Nanobody variants against a tail assembly protein

A glutamate projected from a helix of the target, a tail assembly protein, amid a patch of alanines, valines and leucines. A nanobody of 121 residues was modelled against this patch. Every structure and effect described here was predicted, and none was measured.

Target sequence: MTEDVIVKMEDMRTLRYCSRGVREFFERHNLDYSSFLQHGISGKELLSASGNDAMAAAAVEVAHGRKQ

Starting nanobody: EVQLVESGGGVVQPGGSLRLSCAASGFTISKNLMYWYRQAAGIERELIASITSYGLIGYVDSVKGRFTISRDNSENTMYLQMNSLRAEDTGLYYCAALRIDRSTGRYTEYWGQGTLVTVSS

Structure prediction before any mutation:
């Protein structure tokens, strides 16, 4: 699947990322953590803002596997 | 049964290189999310590189430009080429896979045993 997806906090939890680590990741990349908690974030935006960070790439894969 | 077996760890001097291998059996690596973690003593595991089922590759900032993840689908093996190694790269390196069972929607995570990398002068 290569279509865009919405990444949500549950995808981060599937990968066992802790909440602090996710928040710090968002802050480091100037992403809105509060908006993410409420609405999720597009996978394309997450990858672009993070420069294809390993965490972002994995989260996008998990979101693709989750029924959208 | 699913198995992941890491190899290639060892002792190198700073600036050196190592290539880690992760041989998979019981599933096809090209159809799954594959990734490398590392763990230094007293620190939580760190996700350092990932390659998705559709070929998207990602790295943590601290290894970008120095480490390269790849896979050889004919050998069902994933690799991590580690160049310009630093003392802070010392740790136990694990490969991992995340598989989804489409019939149940459940995710299962598989881990190898780890291979030790020591960077010291």
């Amino acid at each position: 699947m290569t279509e865009d997806v919405i990444v949500k906090m549950e995808d981060m939890r599937t990968l066992r990322y802790c909440s602090r680590g996710v928040r710090e990741f968002f802050e480091r990349h100037n992403l809105d953590y509060s908006s993410f908690l409420q609405h999720g974030i597009s996978g394309k935006e997450l990858l672009s803002a993070s420069g294809n960070d390993a965490m972002a790439a994995a989260a996008v894969e998990v979101a693709h596997g989750r029924k959208q | 049964e699913v198995q992941l077996v890491e190899s290639g760890g060892g002792v190198v001097q700073p600036g050196g290189s190592l290539r880690l291998s992760c041989a998979a059996s019981g599933f096809t690596i090209s159809k799954n999310l594959m990734y490398w973690y590392r763990q230094a003593a007293g620190i939580e595991r760190e996700l350092i590189a990932s390659i998705t089922s559709y070929g998207l590759i990602g790295y943590v900032d601290s290894v970008k430009g120095r480490f390269t993840i790849s896979r050889d689908n004919s050998e069902n093996t994933m690799y991590l080429q580690m160049n310009s190694l630093r003392a802070e790269d010392t740790g136990l390196y694990y490969c991992a896979a995340l598989r989804i069972d489409r019939s149940t929607g459940r995710y299962t995570e598989y881990w190898g045993q780890g291979t030790l990398v020591t960077v010291s002068s």

Numbering runs sequentially along each chain and follows no antibody scheme. The glutamate, target Glu61, was hydrogen-bonded to Ser53 in the binder's CDR2 loop. Binder Tyr59 paired its backbone with that of target Asn52 and Ala54, while CDR3 reached target Thr14, Arg16, Val62 and Gly65. This design served as the first running best.

In round 1, with Leu56→Asp in CDR2, the binder was expected to bind less tightly. The leucine had rested against target Leu47 and Ala57, and the variant could not be placed reliably. A charged carboxylate probably suited this nonpolar spot poorly, since it would have to shed water with little in return.

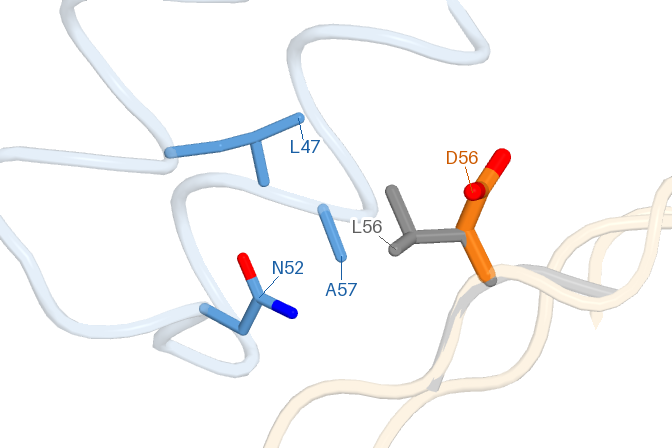
Leu56→Asp laid onto the earlier pose near target Leu47, Asn52 and Ala57, with the old side chain gray, the new one orange and target residues blue. Only one of the repeated predictions is pictured each time, with dashes for its possible hydrogen bonds; the discussion ignores those that don't recur across predictions.

With Leu33→Val in round 2, the modelled complex seemed more loosely bound. This CDR1 leucine had lain against target Ala58 and Glu61. No dependable arrangement emerged for the variant, but valine is a carbon shorter and may have failed to reach the helix.

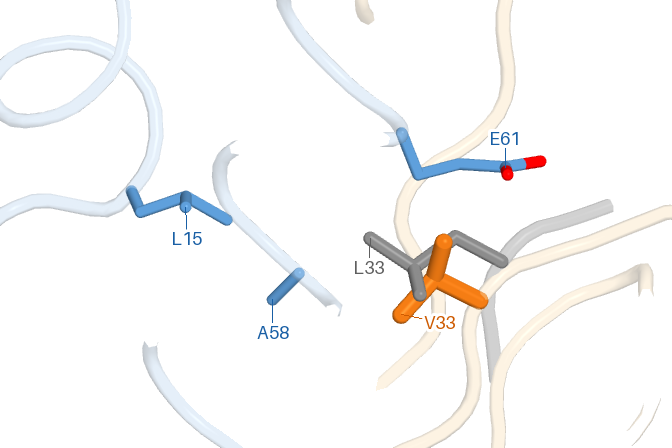
Leu33→Val beside target Leu15, Ala58 and Glu61.

Grafting Glu109→Met onto the running best in round 3 loosened its predicted grip. The CDR3 glutamate had formed a salt bridge with target Arg16, which uncharged methionine could not reproduce. That loss was a plausible cause, although the variant's placement was uncertain.

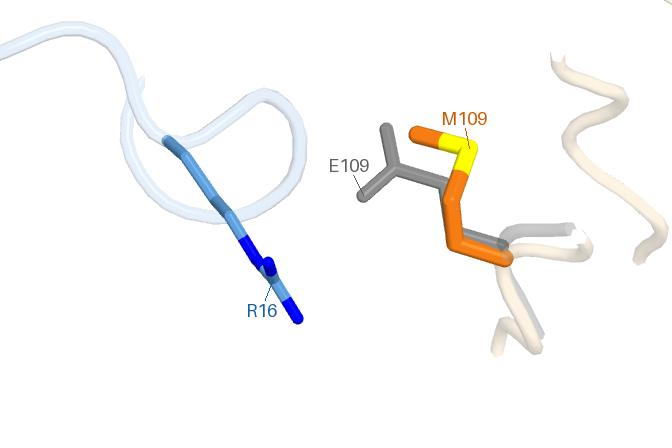
Glu109→Met beside target Arg16.

In round 4, the computed effect of Ser50→Met on binding was about neutral. The CDR2 serine had hydrogen-bonded to the backbone of target Ala54, whereas methionine leaned on target Met55 and Ala58. The binder shifted, bringing its Leu98 against target Thr14 and parting its Tyr54 from target His64, among other changes. Gains and losses apparently cancelled, and serine stayed.

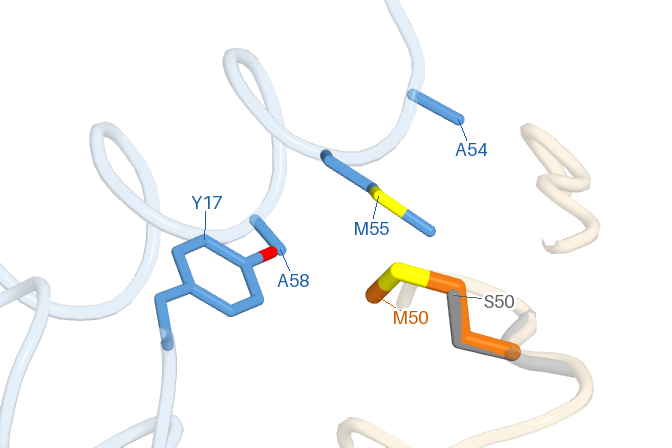
Ser50→Met near target Tyr17, Ala54, Met55 and Ala58, with the old binder laid onto the new pose.

Relative to the running best, Ser53→Thr in round 5 weakened the predicted association. Serine had bonded to target Glu61 through both its backbone and its hydroxyl. Threonine retains those groups and adds a methyl, and without a trustworthy model of the variant, the contacts left the decline unexplained.

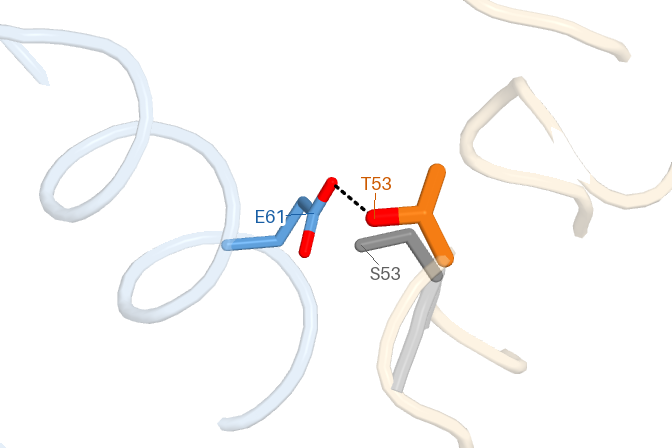
Ser53→Thr beside target Glu61.

With Leu98→Ile in round 6, the binder was expected to hold less tightly. This CDR3 leucine had only grazed target Thr14, Leu15 and Val62, and the variant's position remained unclear. Such faint contacts explained little, though branching nearer the backbone might have disturbed the loop.

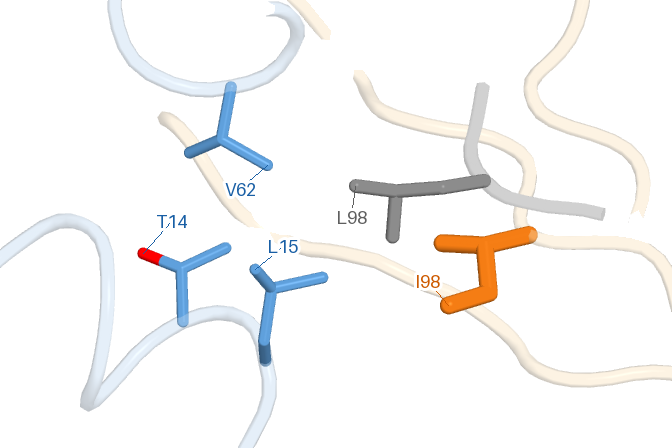
Leu98→Ile near target Thr14, Leu15 and Val62.

In round 7, with Leu33→His, the modelled complex appeared less firmly bound. Leucine's fit against target Ala58 and Glu61 gave way to an uncertain arrangement. Taken with the valine result, this suggested that neither a smaller side chain nor a polar ring could match leucine there.

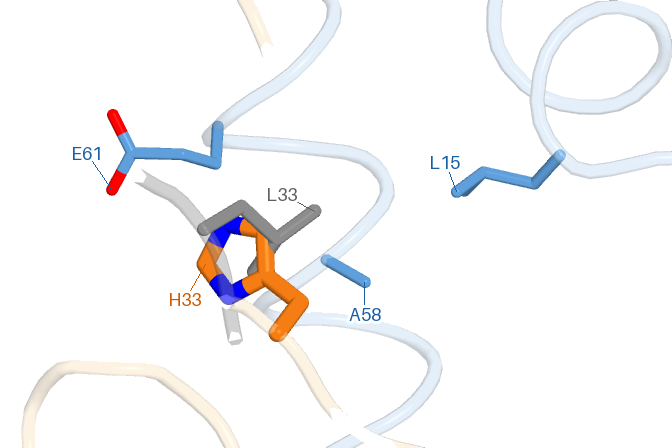
Leu33→His beside target Leu15, Ala58 and Glu61.

Introducing Ser53→Tyr in round 8 loosened the binder's predicted grip. The variant had no reliable placement, but tyrosine carries its hydroxyl at the far end of a ring, probably too distant to replace serine's side-chain bond to target Glu61. The starting design remained the running best.

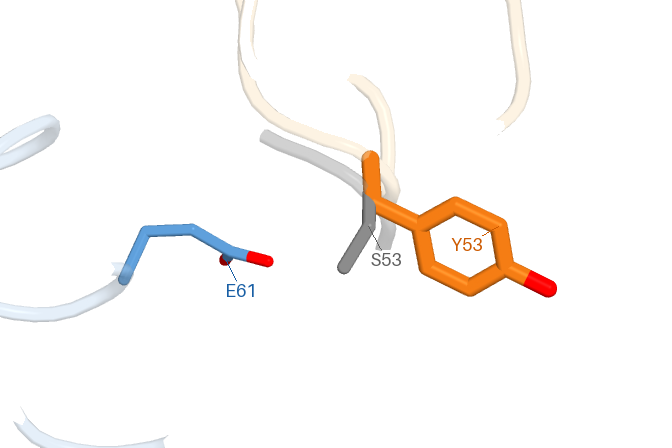
Ser53→Tyr beside target Glu61.

The computed effect of Ile100→Arg on binding, in round 9, was strongly positive. The CDR3 isoleucine had simply touched target Gly65, while arginine kept that contact and added a hydrogen bond to the glycine's backbone. Gly65 lay near the end of a helix, where free carbonyls may welcome a long, polar side chain. The mutation was carried forward.

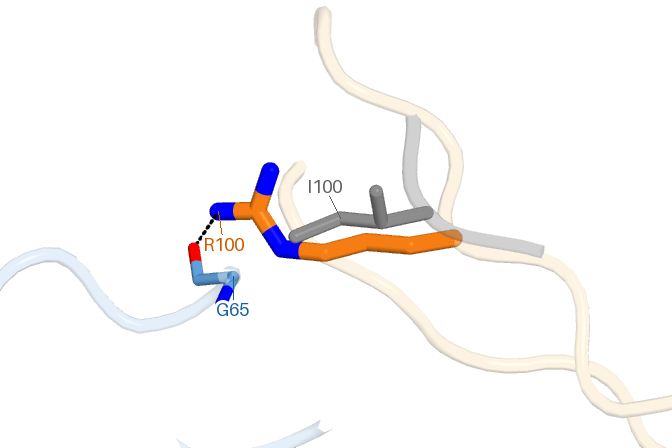
Ile100→Arg beside target Gly65.

Relative to the new running best, Ser53→Thr in round 10 left the predicted association about the same. Threonine kept a side-chain hydrogen bond to target Glu61 and pressed against it, but lacked serine's backbone bond. The trade seemed even in this background, unlike in round 5, and serine was retained.

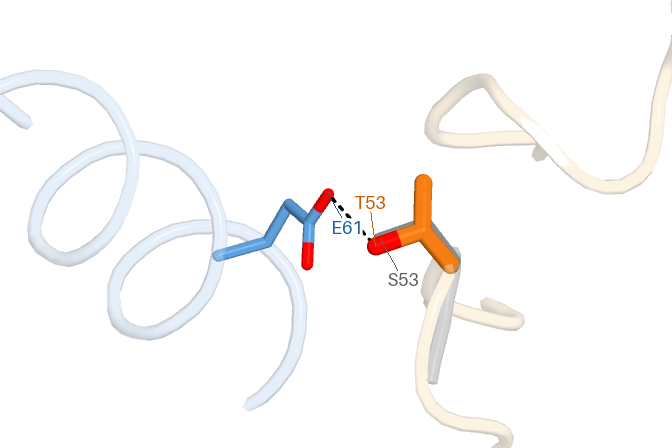
Ser53→Thr with target Glu61.

With Tyr54→Phe in round 11, the binder was expected to bind more tightly. The CDR2 tyrosine had by then been touching target Glu61 and His64. Phenylalanine kept these and also reached target Thr2 and Val60, and binder Leu56 met Val60 too. Losing the hydroxyl may have let the ring settle closer to nonpolar surface. This mutation joined Arg100 in the running best.

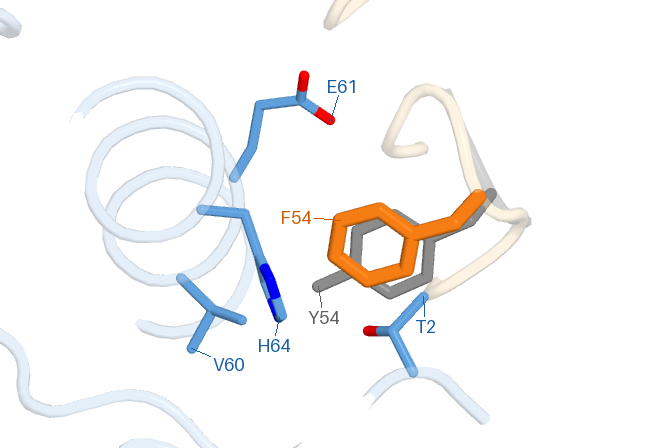
Tyr54→Phe among target Thr2, Val60, Glu61 and His64.

In round 12, with Ser50→Ile, the modelled complex seemed more loosely bound. Isoleucine contacted target Ala54, Ala57 and Ala58 but gave up the hydrogen bond to Ala54, and binder Leu56 lost touch with target Val60. Methionine had shed the same bond at no clear cost, so isoleucine's stiff, branched shape was the likelier problem.

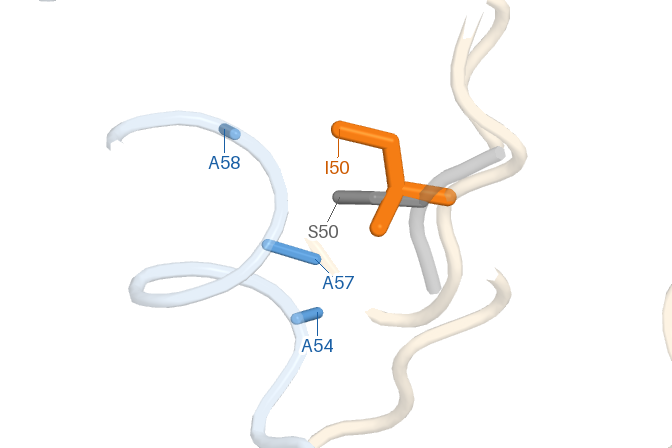
Ser50→Ile beside target Ala54, Ala57 and Ala58.

Grafting Ile29→Val onto the running best in round 13 improved its predicted grip. Neither residue at this CDR1 position made lasting contact with the target, so the contacts offered no explanation, though an indirect effect on loop shape was possible. Val29 was kept alongside Phe54 and Arg100.

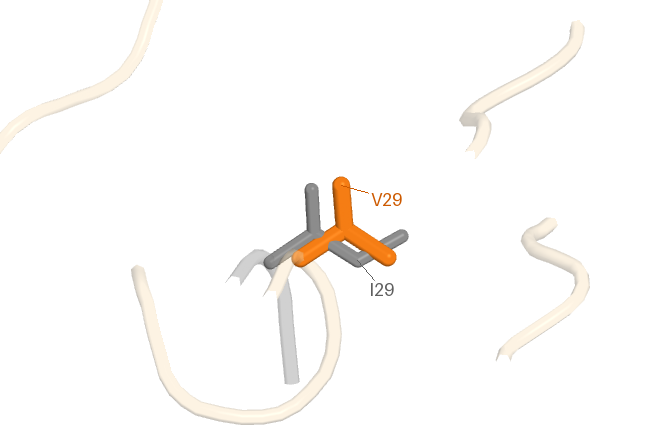
Ile29→Val, with no target residue close enough to be drawn.

In round 14, the computed effect of Thr52→Tyr on binding was strongly negative. The CDR2 threonine had sat against target Ala57 and Glu61, and tyrosine reached target Leu47 and Val60 as well. However, the binder shifted, its Ser50 losing the bond to target Ala54 and its own Leu47 leaving target Met55. The ring probably acted as a wedge in a close-fitting region.

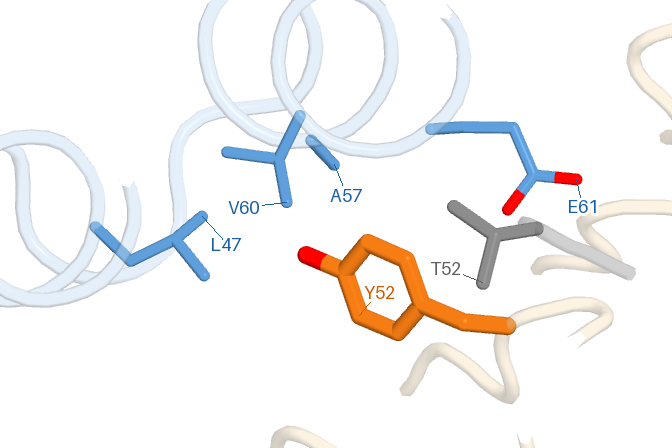
Thr52→Tyr among target Leu47, Ala57, Val60 and Glu61.

Relative to the running best, Gly58→Met in round 15 greatly weakened the predicted association. The CDR2 glycine had skimmed target Asn52, Asp53, Ala54 and Ala57. Methionine lay against target Leu47 and Asn52, with a backbone hydrogen bond to the latter, but the binder moved and again lost the bond to target Ala54 and its Leu47 contact with target Met55. Glycine's lack of a side chain seemingly allowed a close approach.

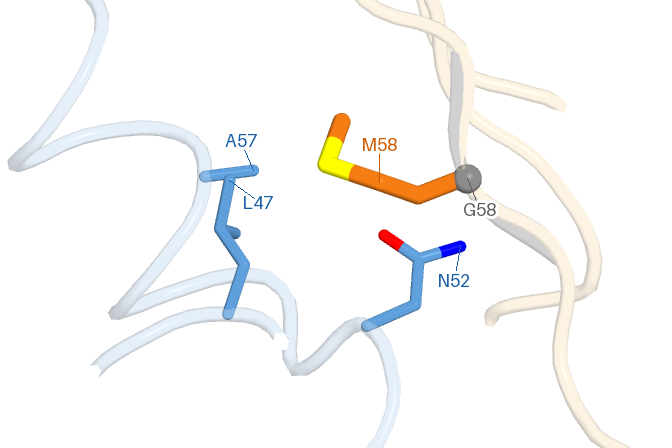
Gly58→Met near target Leu47, Asn52 and Ala57, with the old binder laid onto the new pose.

With Glu109→Phe in round 16, the binder was expected to bind far less tightly. The glutamate only brushed target Arg16 in this running best, whereas phenylalanine lay against target Leu15 and Arg16, and binder Tyr35 gained contact with target Ala58. The contacts did not account for the drop. Since methionine had also fared worse, a negative charge near Arg16 may have mattered even without a steady salt bridge.

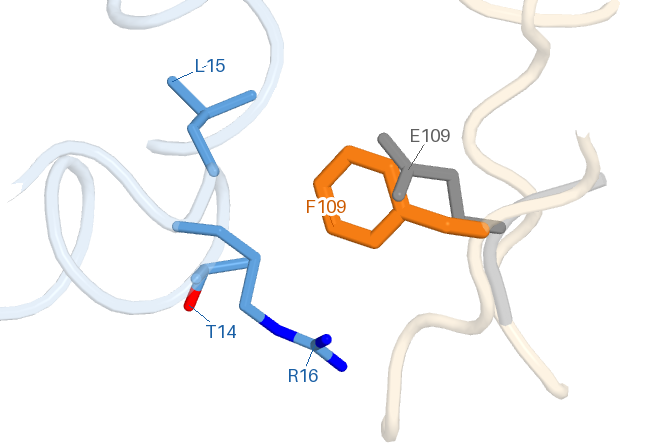
Glu109→Phe beside target Thr14, Leu15 and Arg16.

In round 17, with Ser53→Tyr, the modelled complex seemed much more loosely bound. The backbone hydrogen bond to target Glu61 survived, but the side-chain bond disappeared, and binder Phe54 lost contact with target Thr2. This supported the inference that the position favored a small residue with a hydroxyl close to the backbone.

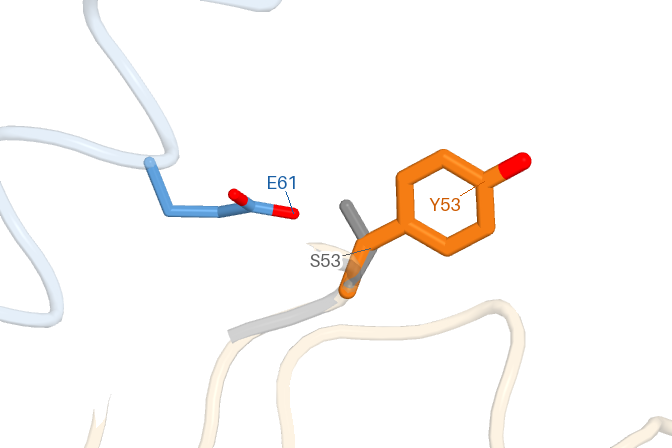
Ser53→Tyr with target Glu61.

Making the reversal Arg100→Ile in round 18 sharply loosened the predicted grip. Arginine by then made only glancing contact with target Gly65 and Gln68, and isoleucine scarcely met Gly65. Binder Glu109 even regained its salt bridge with target Arg16. The outcome agreed with round 9, but these contacts did not explain it.

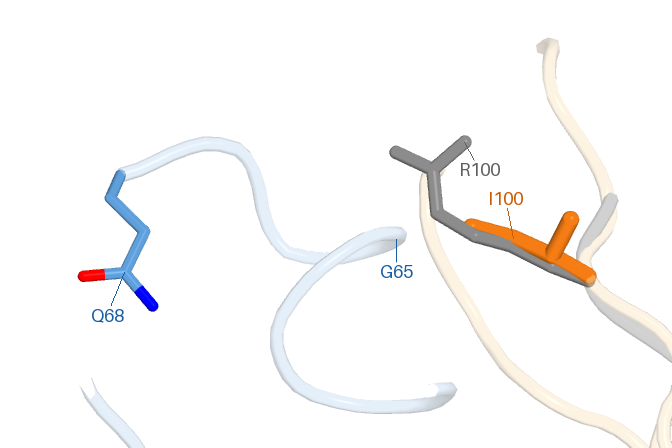
Arg100→Ile near target Gly65 and Gln68.

The computed effect of Arg100→Gln on binding, in round 19, was roughly neutral. Glutamine lightly touched target Gly65, much as arginine had, though binder Phe54 lost contact with target Thr2. A flexible, polar side chain therefore seemed to matter more here than a positive charge. Arginine stayed.

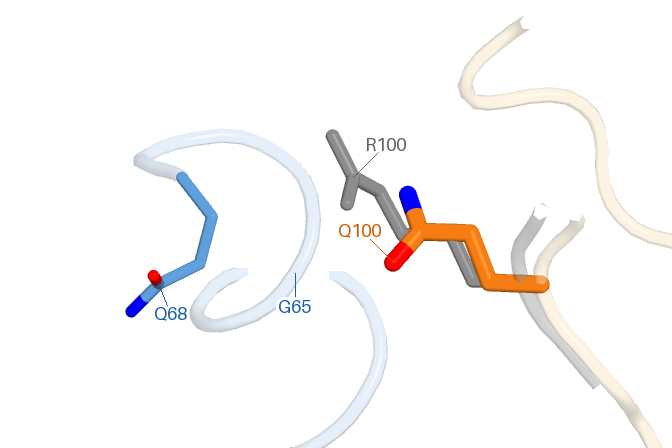
Arg100→Gln near target Gly65 and Gln68.

The best design overall was the one from round 13, carrying Ile29→Val, Tyr54→Phe and Ile100→Arg. It was predicted to bind far better than the start, and its interface was modelled with confidence.

Final nanobody: EVQLVESGGGVVQPGGSLRLSCAASGFTVSKNLMYWYRQAAGIERELIASITSFGLIGYVDSVKGRFTISRDNSENTMYLQMNSLRAEDTGLYYCAALRRDRSTGRYTEYWGQGTLVTVSS

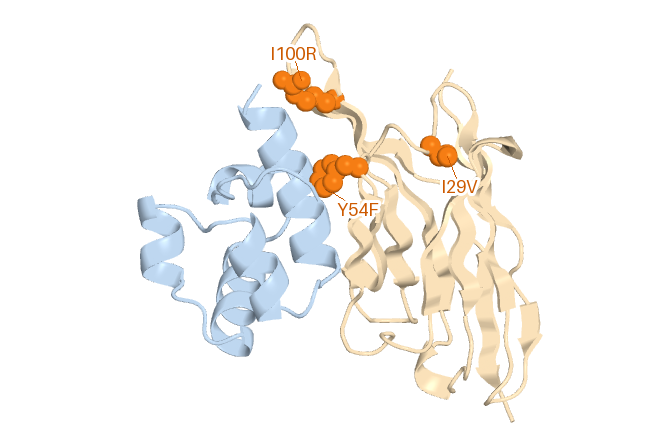
The whole final complex, with the target pale blue, the binder pale orange and the side chains that differ from the start as orange spheres.

The predictions favored a binder whose CDR2 fitted closely along the helix bearing target Glu61. On the binder, that meant a small hydroxyl residue at 53, most dependably serine, a nonpolar ring at 54, leucine at 56, compact threonine at 52 and glycine at 58. Position 50 accepted serine or methionine. Outside CDR2, the models preferred leucine at 33 and 98, valine at 29, a long polar residue such as arginine or glutamine at 100, and glutamate at 109 near target Arg16. Binder Leu47, Tyr59, Lys64 and Tyr107 also formed part of the interface but were never varied, nor was binder Asp61, which sat near the like charge of target Asp53.

The predictions disfavored aspartate at binder position 56, bulk at 52, 53 or 58, isoleucine at 50 or 100, and nonpolar replacements at 109. Larger side chains that touched more of the target brought no predicted gain when they displaced the contacts already in place.